# Side-chain swaps in a minibinder against a DUF1801 domain-containing protein

Target, a DUF1801 domain-containing protein from Agromyces mariniharenae: MGEMSDYIAGLEEPERDLIERIRARAVSLVPEAVEGVSYGMPALRYRDSPLLSLMSTKDHIGLYPFSPEVVSSVQGELEGWSWSKGTIRFTPEHPLPESLVDRIILLRRDQIDAAKKR

Starting minibinder, 68 residues: DEEEEDLEDQRAFLREMAREINEVRRKVKEEGSEEIEERLKWIEEDFNFFLELYIKIIREFEERKKQQ

Predicted structure:
């Protein structure tokens, strides 16, 4: 059991199920990703770089693709959600669309791959 | 080293959030909407969360170094 799975196992519903579904989706899309820690957070890591973390806080869930550029590239689809340069925020009652989450994950993967081509 | 670089990245992230908080506070004064105020609350919540996490990590590293 990895660091992110351990964190998720300690969460209450409905956050636990929602975050676990996103974690499982990310592993399906990026099968080489492994669980670890990045920026002090439980995270998925890909090719030694942070890929994705989700953290449940008091009033929201934060999704962290570890890239202001990835957030910027999807910001036109974030009307109705709170976001910052490295963070997208949502709740179980107003979740991000699955296709948007998929795109965020794949954008970050592609960014990591591009940085490693040298 | 990577550990020191990760700590610098965390500090930079906190600085970015602080700048954003200041920008949104200014917008609250200009527009004064309930929606913008709620967004500010969530950004401040994130800042406090990451600040606490960063402080905890720093204390643990310094304590381990003293024991070595």
């Amino acid at each position: 059991m990895g660091e992110m799975s351990d964190y998720i196992a300690g969460l209450e519903e409905p956050e636990r199920d929602l975050i676990e579904r996103i974690r499982a989706r990310a592993v399906s899309l990026v099968p080489e990703a492994v669980e670890g820690v990045s920026y002090g957070m439980p995270a998925l890591r890909y090719r030694d770089s942070p890929l994705l973390s989700l953290m449940s806080t008091k009033d929201h869930i934060g999704l962290y693709p570890f890239s202001p550029e990835v957030v910027s590239s999807v910001q036109g689809e974030l009307e109705g959600w709170s976001w910052s340069k490295g963070t997208i925020r949502f709740t179980p009652e107003h979740p991000l669309p699955e296709s948007l989450v998929d795109r965020i994950i794949l954008l970050r993967r592609d960014q990591i791959d591009a940085a490693k081509k040298r | 080293d990577e550990e020191e670089e990760d700590l610098e990245d965390q500090r930079a992230f906190l600085r970015e959030m602080a700048r954003e908080i200041n920008e949104v506070r200014r917008k609250v004064k200009e527009e004064g909407s309930e929606e913008i105020e709620e967004r500010l609350k969530w950004i401040e919540e994130d800042f406090n969360f990451f600040l606490e996490l960063y402080i905890k990590i720093i204390r643990e590293f310094e304590e381990r170094k003293k024991q070595q």

The target site consists mostly of strands and loops. It offers aromatic and nonpolar side chains (Tyr39, Met41, Met55, Tyr64, Phe66), a largely polar loop from Ser82 to Thr87, and charged residues including Arg45, Asp48, Lys85 and Arg89. All structures and binding outcomes here come from computation, not measurement.

Each variant makes one or more swaps in the binder and is compared with the parent sequence, the best design up to that point.

## p.Gln10Tyr/p.Phe50Ile

The starting binder has no reliable placement on the target, so neither Gln10 in helix 1 nor Phe50 in helix 2 has assignable contacts. With tyrosine and isoleucine there, the variant underperforms in silico. It also lacks a settled position, leaving the result unexplained.

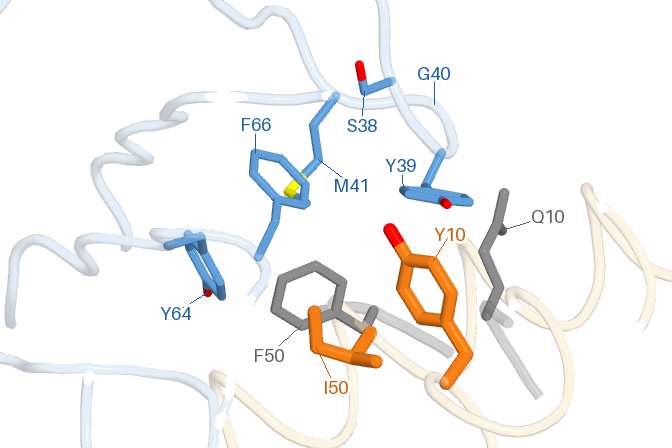
The p.Gln10Tyr/p.Phe50Ile swaps, with old side chains in gray, new ones in orange, and target residues including Tyr39, Met41 and Tyr64 in blue. Only one of the repeated predictions is pictured each time, with dashes for its possible hydrogen bonds; a bond that most other predictions lack is treated as absent in the text.

## p.Asp46Glu/p.Phe49Met

Two helix 2 residues without known partners change: Asp46 lengthens, and Phe49 trades its ring for a flexible chain. Predicted binding is weaker. Docking remains uncertain, so no contact accounts for the decline.

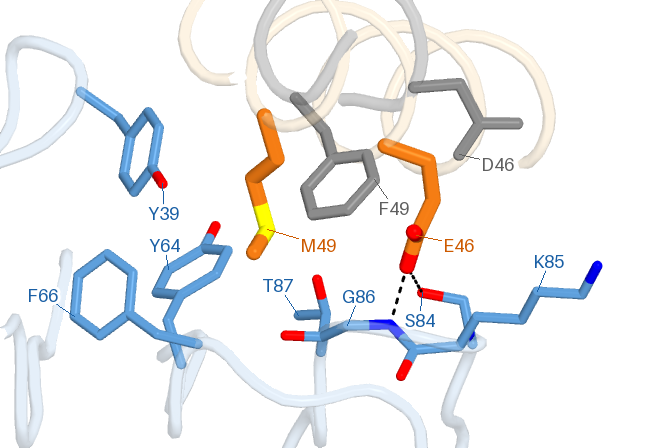
The p.Asp46Glu/p.Phe49Met swaps near target Tyr39, Tyr64 and Ser84 to Thr87, with the old binder laid onto the new pose.

## p.Glu20Lys

This swap reverses the charge of binder Glu20, a helix 1 residue with no defined contacts yet. The variant underperforms the starting design in silico, again without a dependable structure to show why.

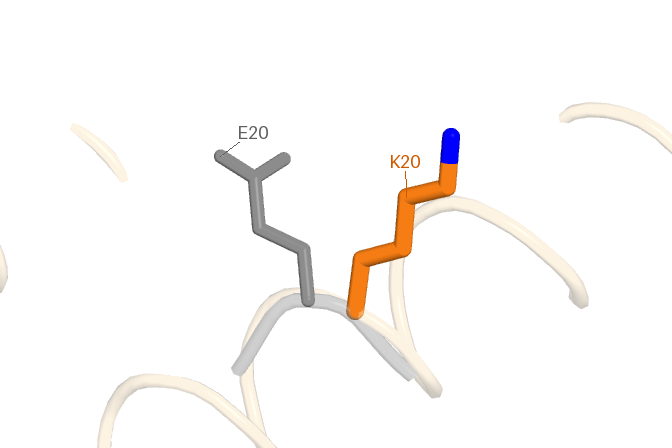
The p.Glu20Lys swap, with the old binder laid onto the new pose and no target residue near enough to draw.

## p.Phe13Tyr/p.Ile57Val

Binder Phe13 in helix 1 gains a hydroxyl, and Ile57 in helix 2 loses a methyl group; neither has an established partner. Predicted binding is far stronger, and this variant becomes the parent sequence.

The binder now takes a definite position. Tyr13 rests against target Tyr64 and Gly86 and hydrogen-bonds to Thr87, while Val57 only grazes target Tyr39 and Gly40. The hydroxyl plausibly helps anchor the binder, although the swaps are not tested separately.

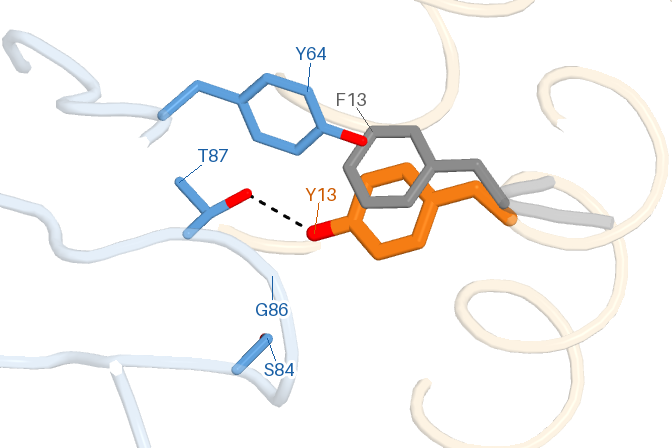
The p.Phe13Tyr swap beside target Tyr64, Ser84, Gly86 and Thr87.

## p.Asp46Asn

Binder Asp46 hydrogen-bonds to target His60 and lies against Arg89, forming a salt bridge. When it becomes asparagine, the modelled interface deteriorates sharply and the binder loses its defined placement. Asparagine is similar in size but neutral, which suggests that the negative charge matters.

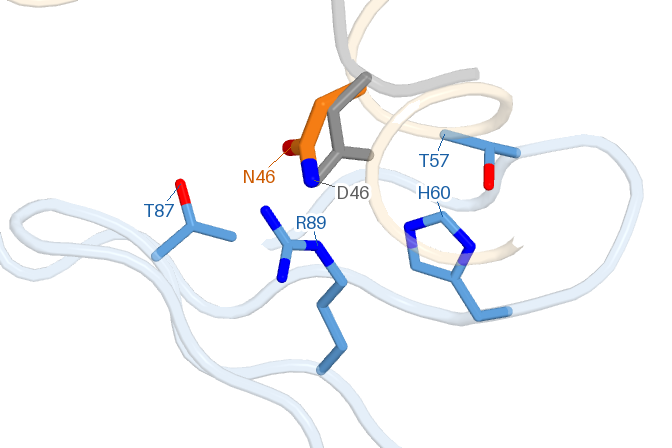
The p.Asp46Asn variant laid onto the earlier pose, near target His60, Thr87 and Arg89.

## p.Asp6Glu

Asp6 in binder helix 1 touches target Tyr39, and glutamate extends it by one methylene. The variant outperforms the parent sequence in silico and is carried forward. Glu6 keeps the contact and adds a hydrogen bond to the Tyr39 backbone, while binder Tyr13 gains one to the backbone of target Gly86. The extra reach probably lets the helix seat better.

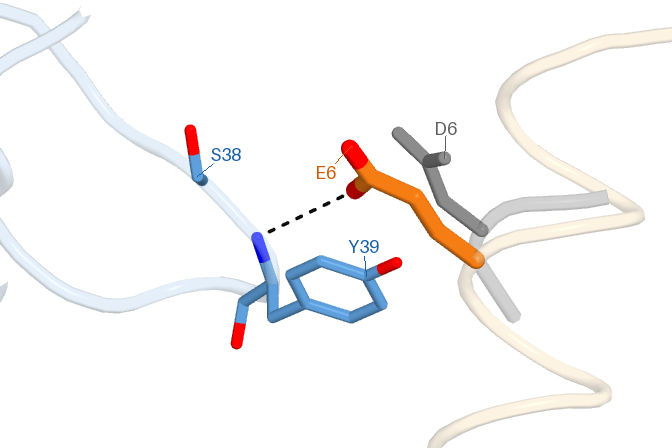
The p.Asp6Glu swap next to target Ser38 and Tyr39.

## p.Glu20Asp/p.Phe50Tyr

Binder Glu20, hydrogen-bonded to target Ser84, is shortened, and Phe50, nestled against target Met41 and Tyr64, gains a hydroxyl. Predicted binding is much weaker.

Asp20 forms a salt bridge with target Lys85, and Tyr50 keeps Tyr64 but loses Met41. Binder Tyr13 and Arg39 also lose hydrogen bonds to the target backbone at Thr87 and Trp83, respectively. A hydroxyl may suit the nonpolar patch poorly, but either swap could contribute.

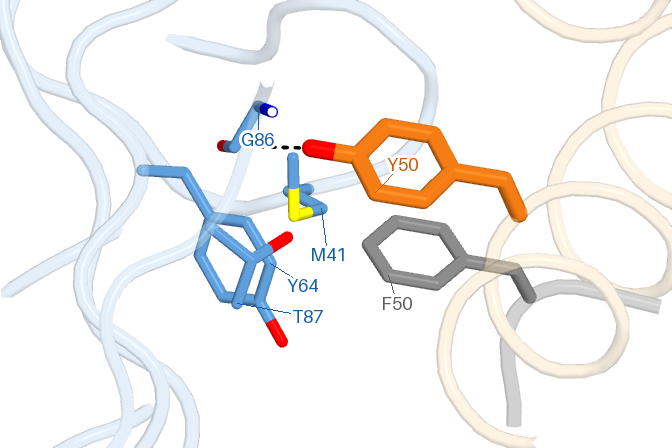
The p.Phe50Tyr swap among target Met41, Tyr64, Gly86 and Thr87.

## p.Asp46Gly

Glycine removes the side chain through which binder Asp46 engages target His60 and Arg89. The variant underperforms by a wide margin in silico and cannot be placed reliably. As with asparagine, the lost charge is a likely cause, and glycine may also loosen the helix.

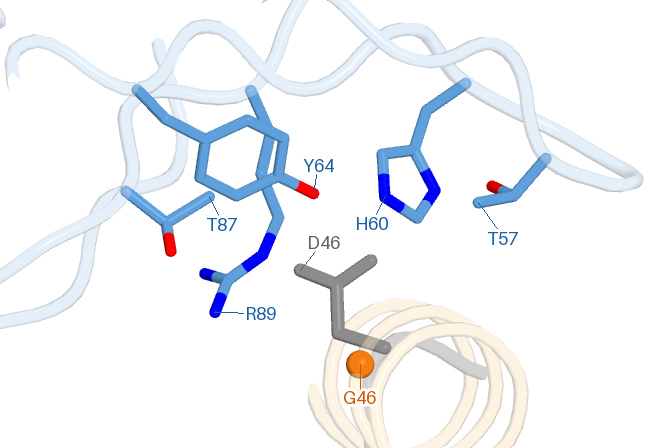
The p.Asp46Gly variant laid onto the earlier pose, near target His60, Tyr64 and Arg89.

## p.Glu20Asp

Here the only change is the shortening of binder Glu20, the hydrogen-bond partner of target Ser84. The modelled interface deteriorates. Asp20 exchanges that bond for a salt bridge with target Lys85, which loses its contact with binder Glu16. The new ion pair apparently does not repay these losses. The decline is milder than with p.Glu20Asp/p.Phe50Tyr, implying that Tyr50 adds a cost in that pair.

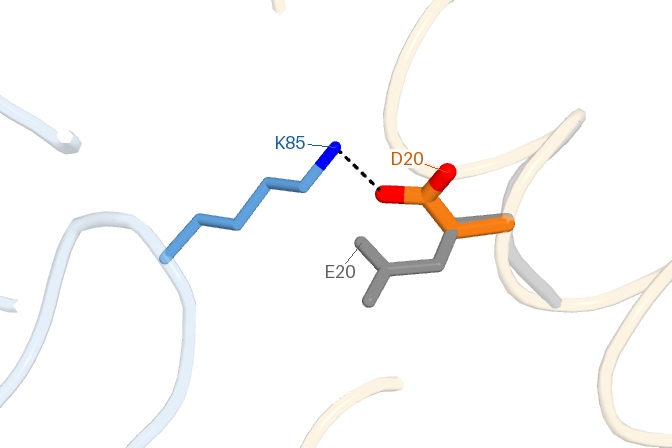
The p.Glu20Asp swap beside target Lys85, with the old binder laid onto the new pose.

## p.Glu20Tyr/p.Ile43Trp

Large aromatics replace binder Glu20, which bonds to target Ser84, and Ile43 of helix 2, which only brushes target Arg89. Predicted binding is far weaker.

Tyr20 leans on target Lys85, while Trp43 meets target Trp83 and Ser84 and hydrogen-bonds to the Trp83 backbone. The binder shifts, and despite gains elsewhere, its Asp9 and Gln10 lose hydrogen bonds to target Tyr39. The added bulk may push it out of a better fit.

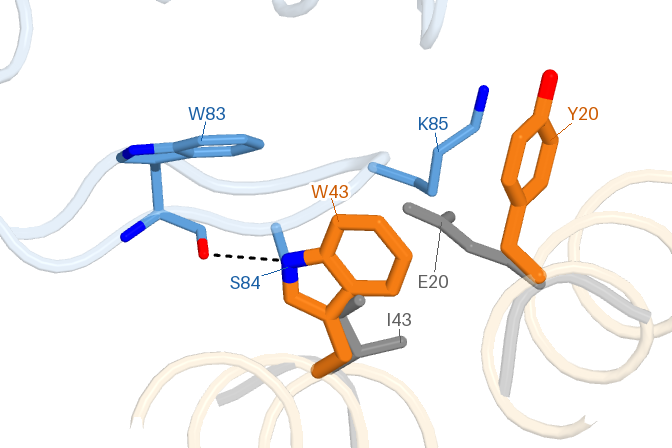
The p.Glu20Tyr/p.Ile43Trp swaps by target Trp83, Ser84 and Lys85, with the old binder laid onto the new pose.

## p.Tyr13Glu/p.Glu45Arg

Binder Tyr13 hydrogen-bonds to target Gly86 and Thr87. Glu45, in helix 2, bonds to target His60 and the backbone of Asp59, close to that residue's negative charge. With glutamate at 13 and arginine at 45, the modelled interface deteriorates severely and no dependable arrangement remains. Losing the tyrosine may outweigh any relief of repulsion, though the two effects cannot be separated.

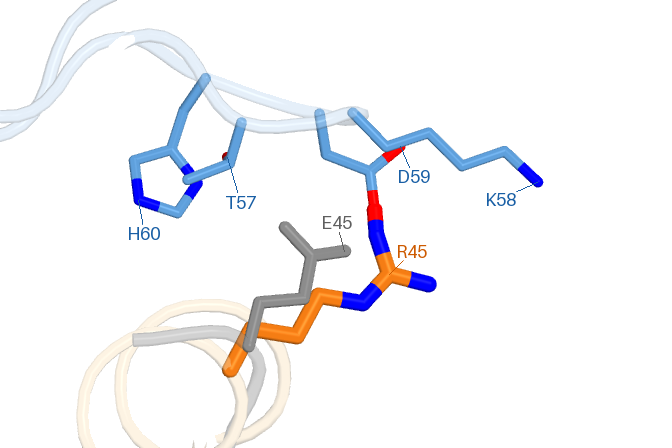
The p.Glu45Arg swap near target Thr57, Lys58, Asp59 and His60.

## p.Glu6His/p.Glu45Pro

Histidine replaces binder Glu6, which engages target Tyr39, and proline replaces Glu45, the partner of target Asp59 and His60. In silico, the variant greatly underperforms, and its position becomes uncertain. Proline lacks the backbone hydrogen that a helix uses for bonding and may distort helix 2; losing Glu6 could add to the damage.

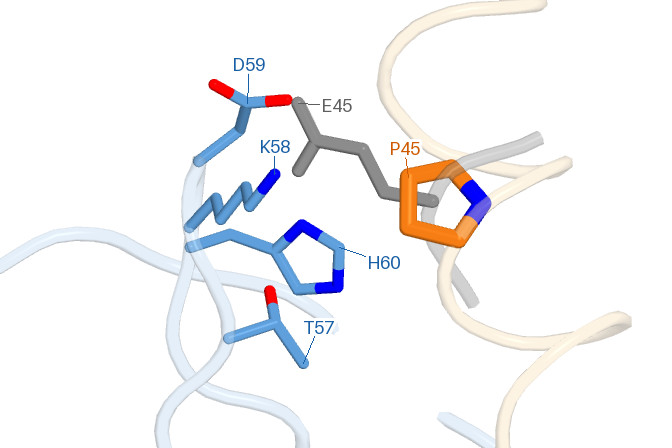
The p.Glu45Pro swap alongside target Thr57 to His60.

## p.Gln10Arg/p.Phe49Lys

Binder Gln10 touches target Tyr39 and bonds to its backbone, while Phe49 sits against target Met41, Met55 and Thr57. Both become positively charged. Predicted binding is much weaker, with no trustworthy docking. Lysine is probably a poor match for the methionines, and added positive charge may be unwelcome at a site bearing arginines.

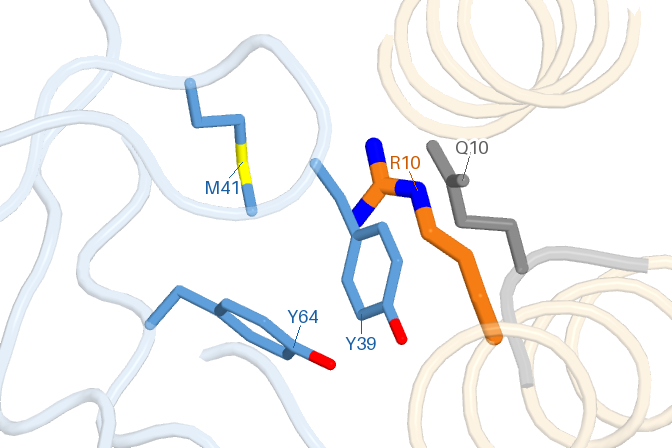
The p.Gln10Arg swap near target Tyr39, Met41 and Tyr64.

## p.Glu20Met/p.Phe49Trp

Methionine removes the carboxylate linking binder Glu20 to target Ser84, and tryptophan enlarges the Phe49 ring facing target Met41, Met55 and Thr57. The modelled interface deteriorates greatly, and contacts can no longer be assigned. A lost hydrogen bond, an oversized ring or both may be responsible.

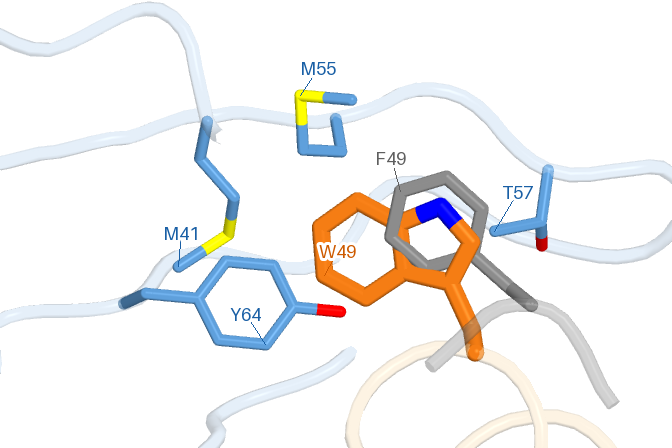
The p.Phe49Trp swap among target Met41, Met55, Thr57 and Tyr64.

## p.Gln10Phe/p.Trp42Asp

Binder Gln10, bonded to the backbone of target Tyr39, becomes phenylalanine. Trp42 in helix 2, which lies across target His60, Ser82, Arg89 and Thr91, becomes aspartate. The modelled interface improves, and both swaps enter the parent sequence.

Phe10 rests on target Tyr39, while Asp42 hydrogen-bonds to target Ser82 and engages Arg89 through a salt bridge and a backbone hydrogen bond. Binder Glu6 gains a salt bridge with target Arg45, and Tyr13 now reaches target Tyr39 and Phe66. Better charge pairing and aromatic packing plausibly outweigh the hydrogen bonds to Tyr39 lost at binder positions 6, 9 and 10, but neither swap can be credited alone.

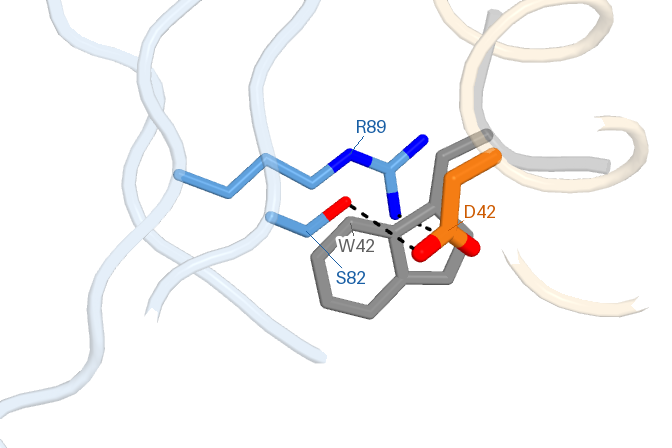
The p.Trp42Asp swap beside target Ser82 and Arg89, with the old binder laid onto the new pose.

## p.Asp9Thr/p.Tyr13Arg

Binder Asp9 now only skims target Tyr39. Tyr13 fits among target Tyr39, Phe66, Ser67, Pro68 and Gly86, bonding to the backbones of Phe66 and Gly86. With threonine and arginine in their places, predicted binding is far weaker and the binder has no settled position. Given its richer contacts, the tyrosine is the likelier loss to matter.

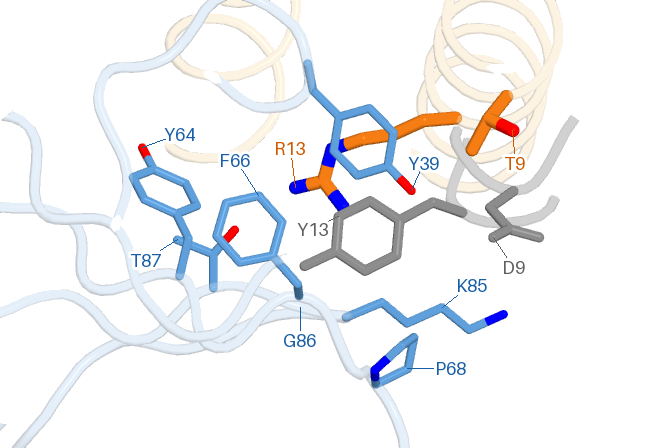
The p.Asp9Thr/p.Tyr13Arg swaps with target residues including Tyr39, Phe66, Pro68 and Gly86.

## p.Glu16Gln

Glu16 in binder helix 1 touches target Pro68 and forms a salt bridge with Lys85. Its neutral counterpart, glutamine, underperforms in silico. Gln16 keeps the Pro68 contact but loses the salt bridge, pointing to charge as the useful feature.

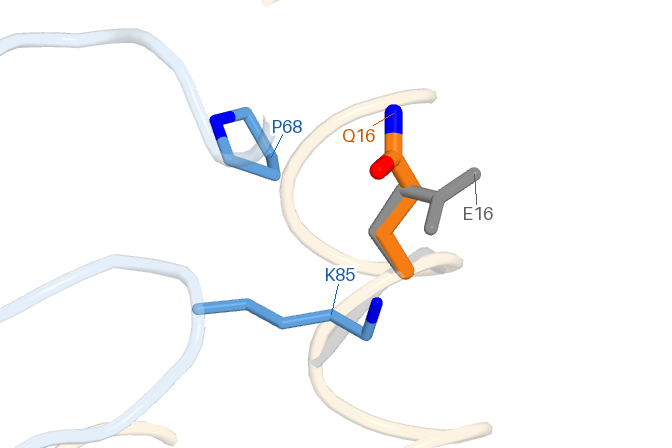
The p.Glu16Gln swap next to target Pro68 and Lys85.

## p.Ser33Thr/p.Asp46Gly

Ser33, in a binder loop, has no lasting target contact. Binder Asp46 now meets target Ser84 and Thr87, hydrogen-bonding to the serine, and still pairs with Arg89. After the swaps to threonine and glycine, the modelled interface deteriorates steeply and docking becomes unreliable. This echoes the earlier losses of the Asp46 charge, although Thr33 may contribute.

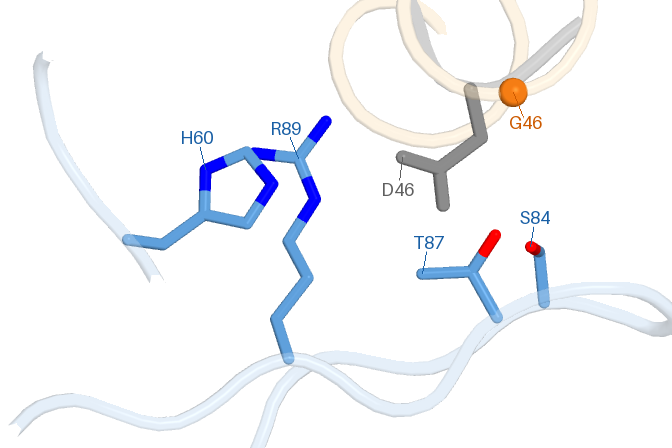
The p.Asp46Gly swap near target His60, Ser84, Thr87 and Arg89, with the variant laid onto the earlier pose.

## p.Glu2Lys/p.Met17Leu

In binder helix 1, lysine replaces Glu2, which sits near the like charge of target Asp48, and leucine replaces Met17, which scarcely reaches target Gly86. Predicted binding is essentially unchanged, so the parent sequence stays.

Lys2 forms a salt bridge with target Asp48, and Leu17 contacts target Lys85. However, binder Glu6 loses its packing against target Tyr39, and Tyr13 loses its hold on target Gly86. The gains and losses may cancel.

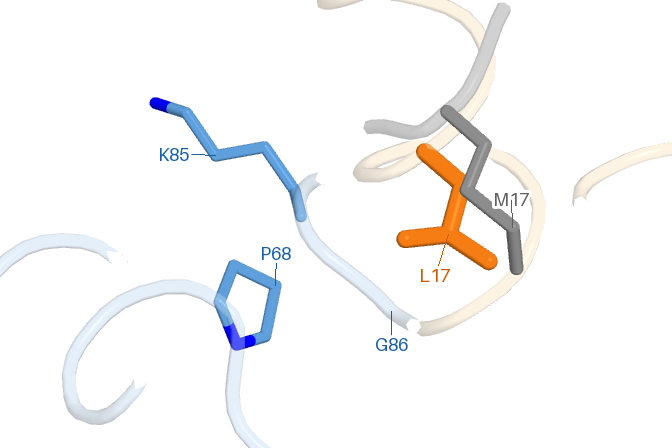
The p.Met17Leu swap near target Pro68, Lys85 and Gly86.

## The final design: p.Asp6Glu/p.Gln10Phe/p.Phe13Tyr/p.Trp42Asp/p.Ile57Val

Best sequence overall: DEEEEELEDFRAYLREMAREINEVRRKVKEEGSEEIEERLKDIEEDFNFFLELYIKVIREFEERKKQQ

This design far outperforms the starting binder in silico, and its interface is predicted with confidence.

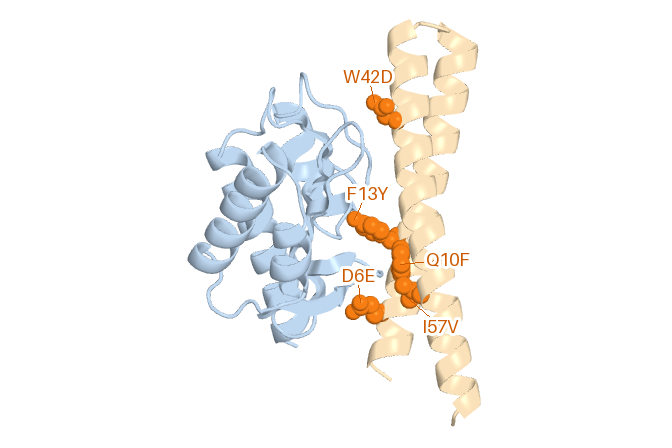
The whole final complex, with the target in pale blue, the binder in pale orange and side chains that differ from the start as orange spheres.

## What this target wants from a binder

On helix 1, the predictions favor tyrosine at 13, where it packs among target Tyr39, Phe66 and Pro68 and bonds to loop backbone, and phenylalanine at 10 against target Tyr39. The evidence for both comes from paired swaps. Single swaps support the surrounding glutamates: length appears to help at 6, near target Tyr39 and Arg45, and at 20, near target Ser84 and Lys85, while charge appears to help at 16, opposite Lys85.

On helix 2, they favor acids around target Arg89. Asp46 has the clearest support, and Asp42 and Glu45 join it in salt bridges. Farther along, binder Phe49, Phe50 and Leu53 cover the patch formed by target Met41, Met55 and Tyr64. Every variant replacing either phenylalanine underperforms in silico, though each carries a second swap.

The predictions disfavor neutralizing binder Asp46 or Glu16 and shortening Glu20. Less directly, they argue against charged residues at 13 or 49, a hydroxyl at 50, bulky rings at 20 and 43 together, and proline or glycine within helix 2. A new salt bridge alone does not ensure stronger predicted binding when existing contacts are lost along with it.